A tyrosine on a helix of the bacterial alkyl hydroperoxide reductase AhpD marked the site studied here, a surface formed by helices and the loops beside them.

Target sequence: MNIDSIRERLPDTAKDIRLNLGNVSRSEHLSERQLWGTLVATALAVRCPELAAAIDAEAAEHLSEADLQLAKSVATTMAMNNVYYRFVHLLGKPEYSQLPARLRMQALGGPEEGKLDRELWALAVSAVNGCGMCVQAHEAVLAAGGVSSLQIQDAVRIAATVSAAATALTSCAASPSTN

Starting minibinder: GELSVEELYEIFKKAYAEYKRLKKKLAKALKKKGGDDEEIEDLRSEVEEAKFNAFFAFRYFMEALQEEEERRRRR

Backbone model:
């Protein structure tokens, strides 16, 4: 199972997404770890098990098991943080940002080595989940660390394509026995 | 109530100082031989939360500063 098997199942109404998915694993600006970690994290974030399984299987050829699990931990933790910090932002009251969250988020923090890759994965997941303040917070860290706008744009292009693929597969799931 | 630009700036300074304090504490804990993994995990979680808090405080301060500038131009 791989990304191409997903592409083959997309209907003609999603032709643009089928084409975009064909290029999703190609990037001039992302390292292997950045690219495949973004794919793994965003595939989990869109909550489409079939898509996640295909991406995980292909990502295993490019990532260590440790990095594959780390990308999933980042996506899981950001699923929580994207809800919580979107709440804080939408209220717009500083009082709520001063209250302790009482939520554990240690998976985002790790050794200084590889920190920017985790931040990039977190930004991409935040884009999928629509937490604008989280996107801005992670971008600030990435920019300060020297990650380029082109690298960030590539990660978000992956997030957008993965999200659209998940939506298109929902169309196929509604008619799984059609020929 | 609504907070002044000066009050929001003070809140930002405190949030940023707390973030820096926790980062130093984490760095110290990481340098200890036989470091406590649970302590390190707790500190990493606190650092991440403090980072978000400082960023939010900064944004609230900047938004209030921009609104004050707009009010002065309209007079």
């Amino acid at each position: 199972m791989n990304i191409d098997s997903i592409r083959e199942r997309l209907p003609d109404t999603a032709k643009d997404i089928r084409l975009n998915l064909g290029n999703v694993s190609r990037s001039e600006h992302l390292s292997e770890r950045q690219l495949w970690g973004t794919l793994v994290a965003t595939a989990l974030a869109v909550r489409c098990p079939e898509l996640a399984a295909a991406i995980d299987a292909e990502a295993a050829e490019h990532l260590s098991e440790a990095d594959l699990q780390l990308a999933k931990s980042v996506a899981t933790t950001m699923a929580m943080n994207n809800v919580y910090y979107r709440f804080v932002h939408l209220l717009g009251k500083p009082e709520y940002s001063q209250l302790p969250a009482r939520l554990r988020m240690q998976a985002l923090g790790g050794p200084e080595e590889g920190k920017l890759d985790r931040e990039l994965w977190a930004l991409a997941v935040s884009a999928v989940n629509g937490c604008g303040m989280c996107v801005q917070a992670h971008e600030a860290v990435l920019a300060a660390g020297g990650v380029s706008s082109l690298q960030i744009q590539d990660a978000v292009r992956i997030a957008a394509t993965v999200s659209a693929a998940a939506t298109a597969l929902t169309s196929c799931a509604a008619s799984p026995s059609t020929n | 109530g609504e907070l002044s630009v000066e009050e929001l700036y003070e809140i930002f300074k405190k949030a940023y100082a707390e973030y820096k304090r926790l980062k130093k504490k984490l760095a110290k804990a990481l340098k200890k031989k036989g470091g406590d993994d649970e302590e390190i995990e707790d500190l990493r979680s606190e650092v991440e939360e403090a980072k978000f808090n400082a960023f939010f405080a900064f944004r609230y301060f900047m938004e209030a500063l921009q609104e004050e500038e707009e009010r002065r131009r309209r007079r």

All structures and binding effects described here were predicted by computation, not measured. Residues numbered up to 75 belong to the binder, and all higher numbers to the target. Each round was compared with the reference, the best design up to then, and its changes were discarded unless noted.

## Round 1

Alanine went in place of Phe55, which lay against the target's Met133, Gln136 and Ala137. The modelled interaction got weaker. Alanine reached only Ala137, suggesting that the ring's wider coverage mattered.

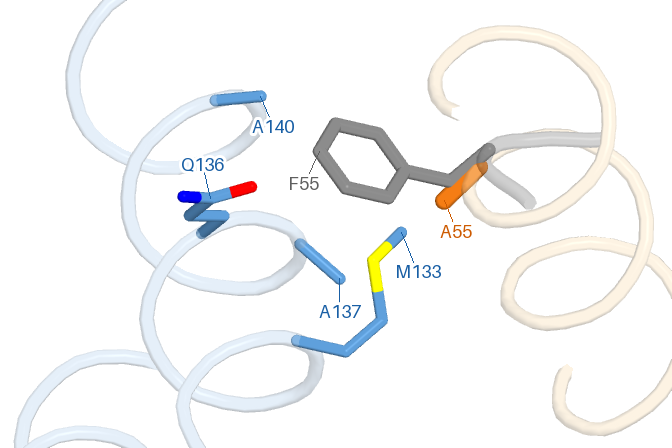
Alanine (orange, new) in place of Phe55 (gray, old), with target Met133, Gln136 and Ala137 in blue. Each close-up shows one of several predicted models, with close polar atoms joined by dashes; the text counts only contacts that most of the models share.

## Round 2

This round put tyrosine in place of Ile11, proline of Glu49, leucine of Phe52 and histidine of Phe55. The originals touched Gln98, Ala101, Tyr85 and Met133, respectively, among others. The design came out far behind in the prediction. It had no reliable placement; proline may have disrupted the second helix, though no change was isolated.

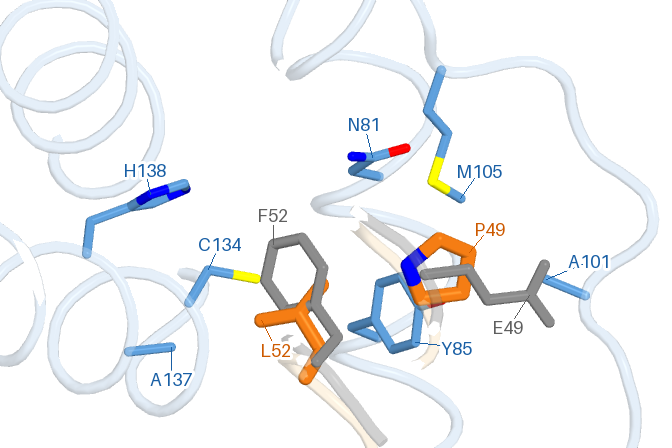
Proline and leucine in place of Glu49 and Phe52, near target Tyr85 and Ala101.

## Round 3

Arginine went in place of Glu48, alanine of Asn53, tyrosine of Phe55 and serine of Tyr60. Glu48 had touched Met105, Asn53 grazed Ser97, Phe55 covered Ala137 and Tyr60 met Pro94. The modelled interaction became much weaker. No dependable arrangement emerged, so contacts could not explain why.

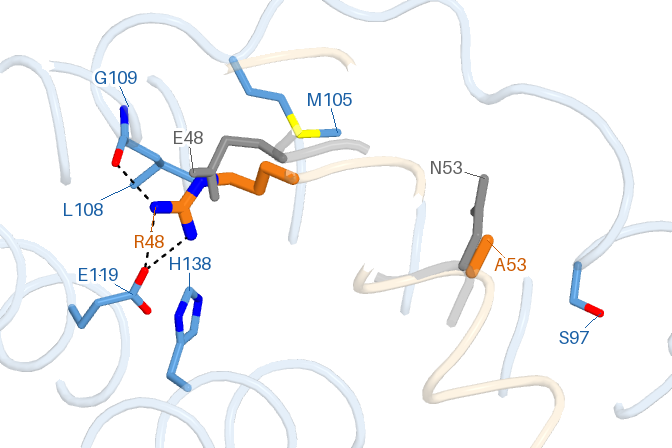
Arginine and alanine in place of Glu48 and Asn53, near target Met105 and Ser97.

## Round 4

The changes were glycine in place of Ile11, valine of Ser45 and phenylalanine of Glu48. Ile11 had touched Gln98, Ser45 hydrogen-bonded to the Met105 backbone, and Glu48 lay along Leu108. In the prediction, this fell far behind. The binder's position was uncertain, but losing the serine hydroxyl may have contributed.

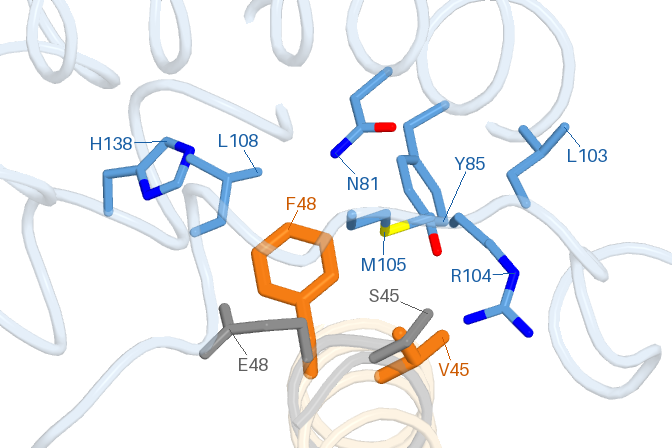
Phenylalanine and valine in place of Glu48 and Ser45, near target Met105 and Leu108.

## Round 5

Histidine was tried in place of Asn53, which only brushed Ser97. The modelled interaction stayed about level, and the reference stood. Histidine hydrogen-bonded to Tyr85 and the Ser97 backbone; the cost of burying polar groups perhaps offset these gains.

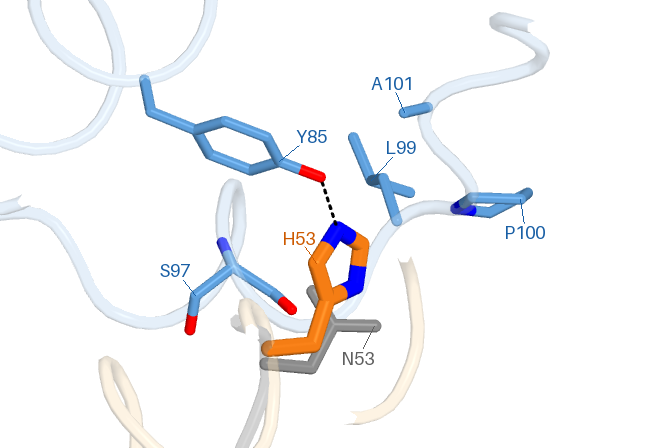
Histidine in place of Asn53, near target Tyr85 and Ser97.

## Round 6

Methionine went in place of Ile11, serine of Ala15, arginine of Lys51 and phenylalanine of Tyr60. Ile11 had touched Gln98, Ala15 lacked a steady partner, Lys51 formed a salt bridge with Glu119, and Tyr60 hydrogen-bonded to the Val88 backbone.

The design came out ahead in the prediction and became the reference. Met11 added Pro94, Ser15 hydrogen-bonded to Gln98, and Arg51 kept the bridge while reaching Val141. Phe60 rested on Val88, Gly92 and Pro94 without the hydrogen bond. The added contacts plausibly helped together, although Phe55 lost Met133.

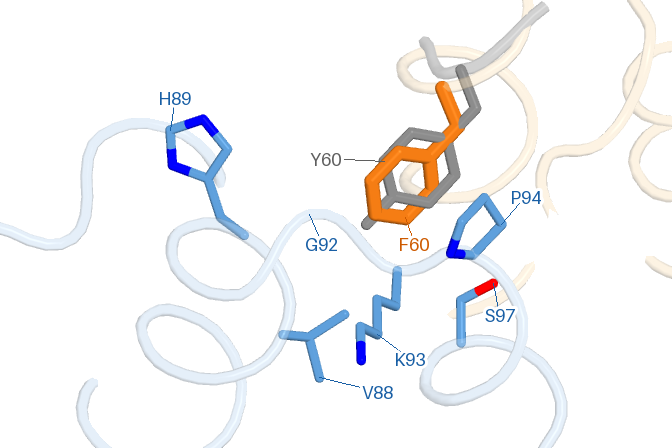
Phenylalanine in place of Tyr60, near target Val88, Gly92 and Pro94.

## Round 7

Aspartate stood in place of Glu48, which lay along Met105, Leu108 and Gly109, near the like-charged Glu119. The modelled interaction weakened. Aspartate hydrogen-bonded to the Gly109 backbone but lost Leu108, probably sacrificing useful reach without relieving the repulsion.

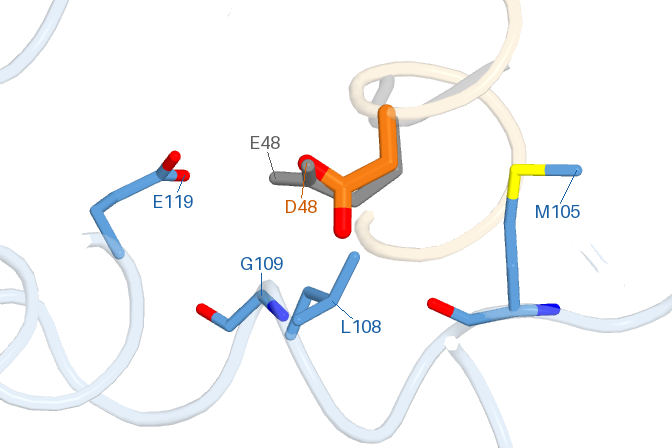
Aspartate in place of Glu48, near target Leu108, Gly109 and Glu119.

## Round 8

Alanine went in place of Phe56, which touched Tyr85, Val88, His89 and Met133. The modelled interaction got stronger, making this the reference. Alanine kept only Met133, but Arg44 gained Pro111, Glu49 gained Pro100 and Phe52 gained Cys134. Removing the ring may have let the helix settle more comfortably.

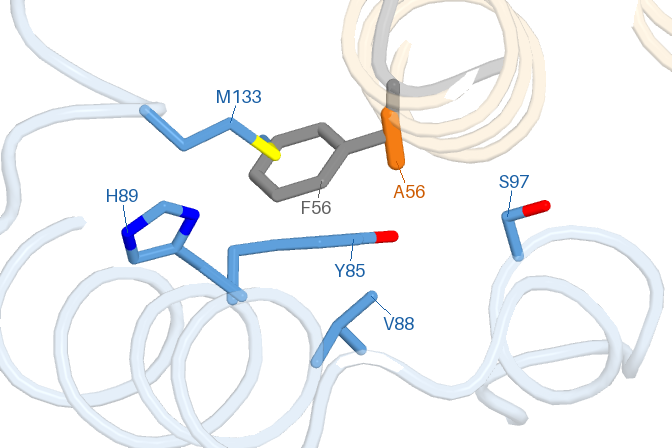
Alanine in place of Phe56, near target Tyr85, His89 and Met133.

## Round 9

This round put glutamine in place of Leu3, glycine of Asp42 and isoleucine of Arg51. Leu3 had touched Pro94, while Asp42 and Arg51 formed salt bridges with Arg104 and Glu119. The variant came out behind in the prediction. None of the replacements made firm contact, and the lost charge pairs likely contributed.

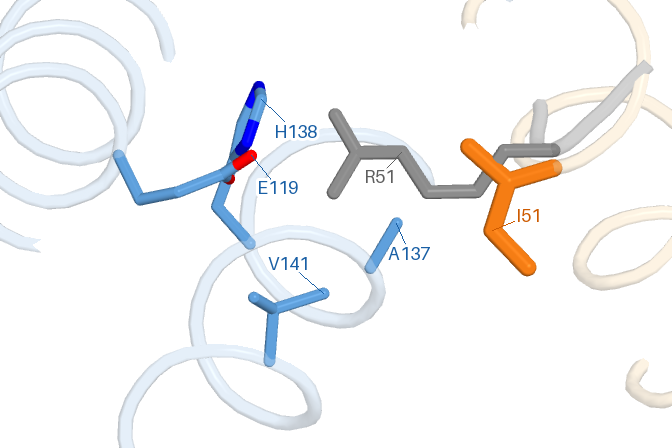
Isoleucine in place of Arg51, near target Glu119 and Val141.

## Round 10

Valine went in place of Glu48, aspartate of Glu49, arginine of Phe52 and lysine of Arg59. Both glutamates had touched Met105, Phe52 sat among Met78, Tyr85 and Leu108, and Arg59 met His89, Met133 and Gln136. A much weaker modelled interaction followed. Arg52 hydrogen-bonded to Asn81 and His138, and Asp49 to Tyr85, while Val48 lost Gly109 and Lys59 kept only Gln136. Placing arginine's charge in a largely nonpolar pocket may have been costly.

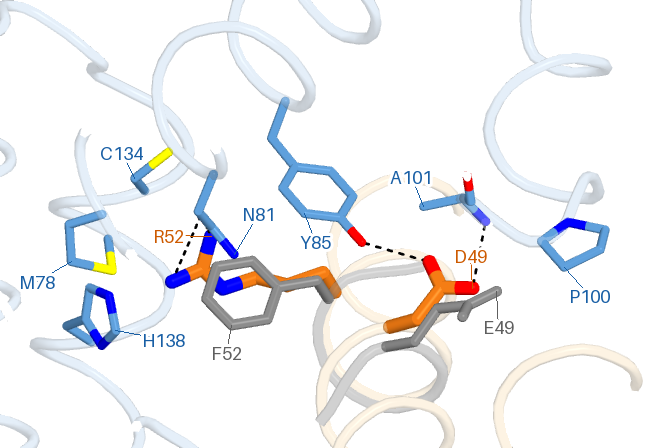
Arginine and aspartate in place of Phe52 and Glu49, near target Asn81, Tyr85 and His138.

## Round 11

The changes were tyrosine in place of Leu3, serine of Gly35 and leucine of Arg59. Leu3 had touched Pro94, Gly35 had no regular partner, and Arg59 hydrogen-bonded to Gln136. This came out ahead in the prediction and became the reference. Tyr3 kept Pro94, Ser35 stayed unengaged, and Leu59 covered His89, Met133 and Gln136, while Glu63 gained a hydrogen bond to His89. Leucine may have suited the methionine's surroundings, but was not tested alone.

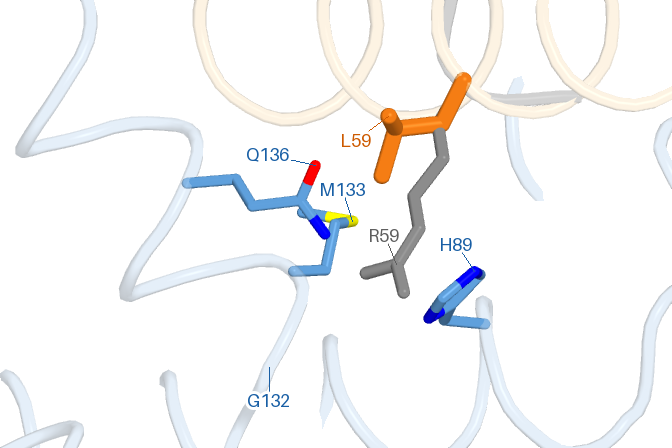
Leucine in place of Arg59, near target His89, Met133 and Gln136.

## Round 12

Glutamine went in place of Glu41, glycine of Glu48, methionine of Phe52 and phenylalanine of Ala57. Glu41 had touched Gln106, Glu48 met Leu108, Phe52 occupied the Tyr85 pocket, and Ala57 skimmed Ser97 and Gln98. The modelled interaction got weaker. Gln41 and Gly48 made little contact, and Met52 missed Met78 and His138. Phe57 took up Pro94 and Gln98, apparently displacing Met11 and Ser15.

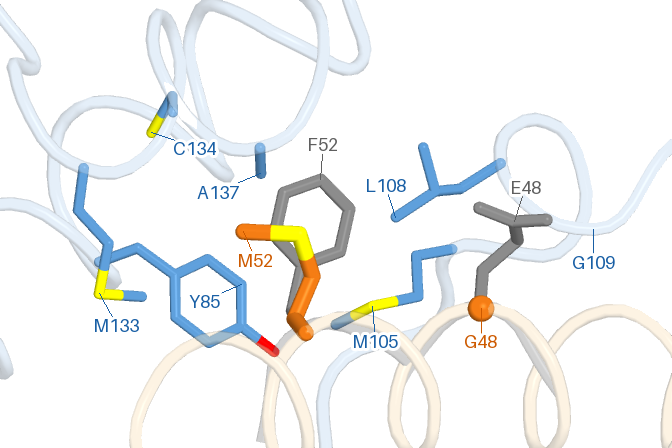
Methionine and glycine in place of Phe52 and Glu48, near target Tyr85 and Leu108.

## Round 13

This round put tyrosine in place of Asp42, glycine of Arg44, leucine of Asn53 and threonine of Phe60. Their respective partners had included Arg104, Gly110, the Leu99 backbone and Pro94. The design fell behind in the prediction. Tyr42 met Arg104 without a salt bridge, Leu53 lost the backbone hydrogen bond, and Gly44 and Thr60 hardly reached the target. Any of these losses could have mattered.

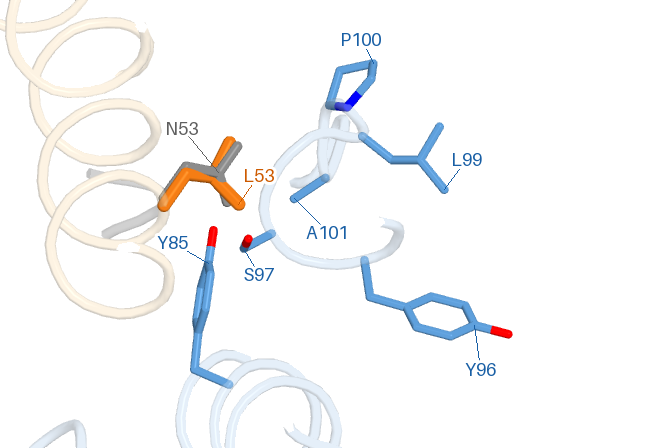
Leucine in place of Asn53, near target Ser97 and Leu99.

## Round 14

Aspartate went in place of Glu41, glutamine of both Arg44 and Glu48, and tryptophan of Phe60. The old contacts included Gln106, Gly110, Gly109 and Val88, respectively. The modelled interaction weakened. Asp41 kept Gln106, Gln44 hydrogen-bonded to the Gly110 backbone, and Gln48 lost Gly109. Trp60 traded Val88, Lys93 and Ser97 for His89, possibly a poorer fit.

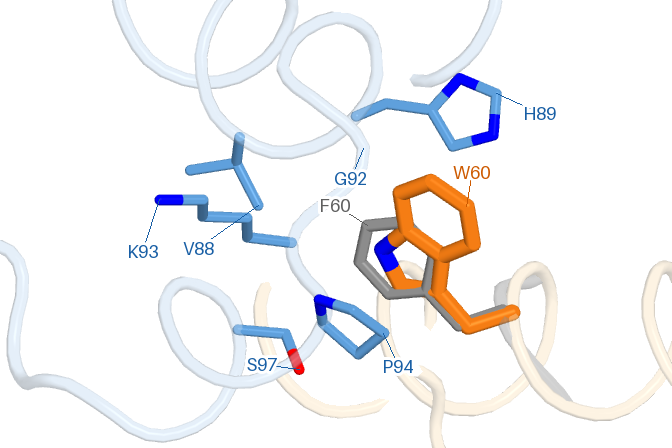
Tryptophan in place of Phe60, near target Val88, His89 and Pro94.

## Round 15

The changes were arginine in place of Glu41, leucine of Phe55 and methionine of Phe60. Glu41 had touched Gln106, and the rings covered patches around Gln136 and Val88. The prediction put this far behind. Arg41 kept Gln106, but Leu55 lost Gln136, and Met60 lost Val88 and Ser97. Aliphatic chains seemed poor substitutes for the flat rings.

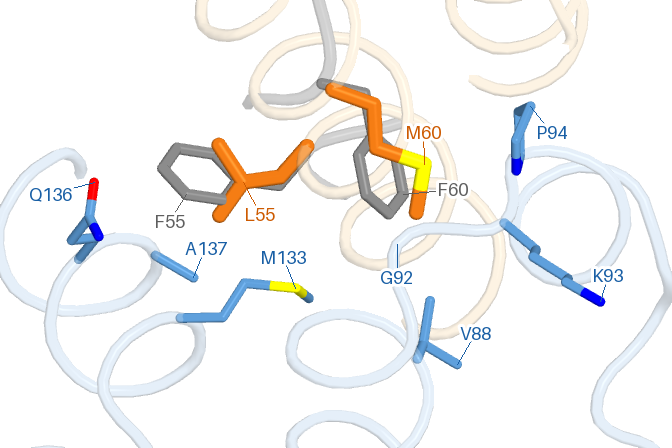
Methionine and leucine in place of Phe60 and Phe55, near target Val88 and Gln136.

## Round 16

Tyrosine went in place of both Asp42 and Ala57, isoleucine of Glu49 and threonine of Arg51. Asp42 and Arg51 had paired with Arg104 and Glu119, Glu49 hydrogen-bonded to the Ala101 backbone, and Ala57 brushed Gln98. The modelled interaction got far weaker. Both bridges and that bond vanished, probably at a cost. Tyr57 bonded to the Gln98 backbone, while Met11 and Ser15 again lost their contacts.

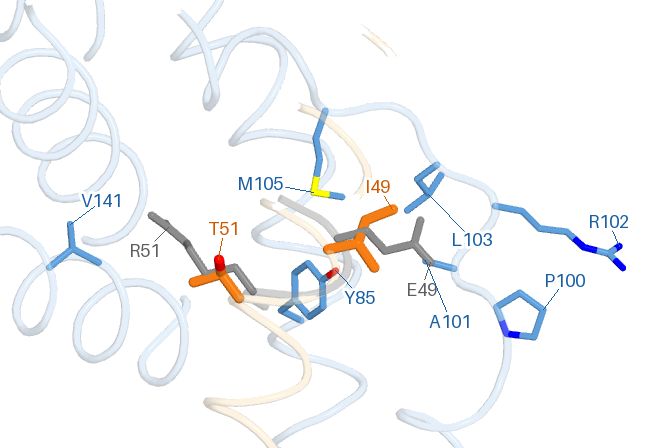
Isoleucine and threonine in place of Glu49 and Arg51, near target Ala101, Met105 and Val141.

## The resulting design

The round 11 design, which also carried the changes of rounds 6 and 8, was best overall. It came out far ahead of the start in the prediction, with a confidently modelled interface.

Final sequence: GEYSVEELYEMFKKSYAEYKRLKKKLAKALKKKGSDDEEIEDLRSEVEEARFNAFAAFLFFMEALQEEEERRRRR

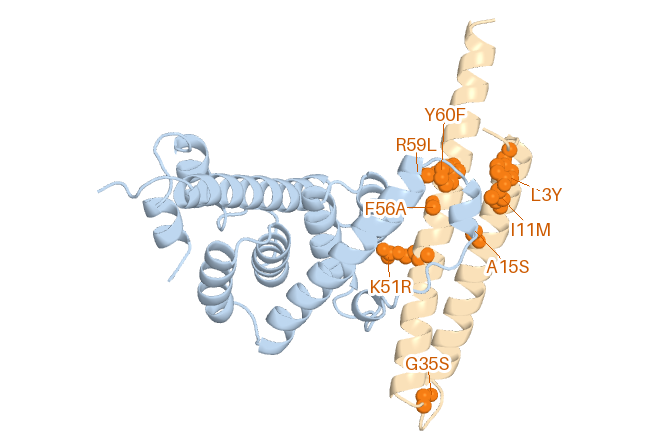
The final complex, with the target pale blue, the binder pale orange and side chains differing from the start as orange spheres.

The predictions favored an interface carried by the binder's second helix: Phe52 in the Tyr85 pocket, Phe55 across Met133, Gln136 and Ala137, and Phe60 around Val88 and Pro94. Single changes supported a ring over alanine at 55, the reverse at 56, and glutamate over aspartate at 48.

Grouped changes pointed less directly to Asp42 and Arg51 opposite the target's Arg104 and Glu119, polar side chains at 45 and 49 bonding to its backbone, leucine at 59, and Met11 and Ser15 beside Gln98. The predictions disfavored designs that broke the salt bridges, replaced those three phenylalanines, put proline at 49 or crowded position 57 with a ring. Extra hydrogen bonds alone did not ensure stronger predicted binding.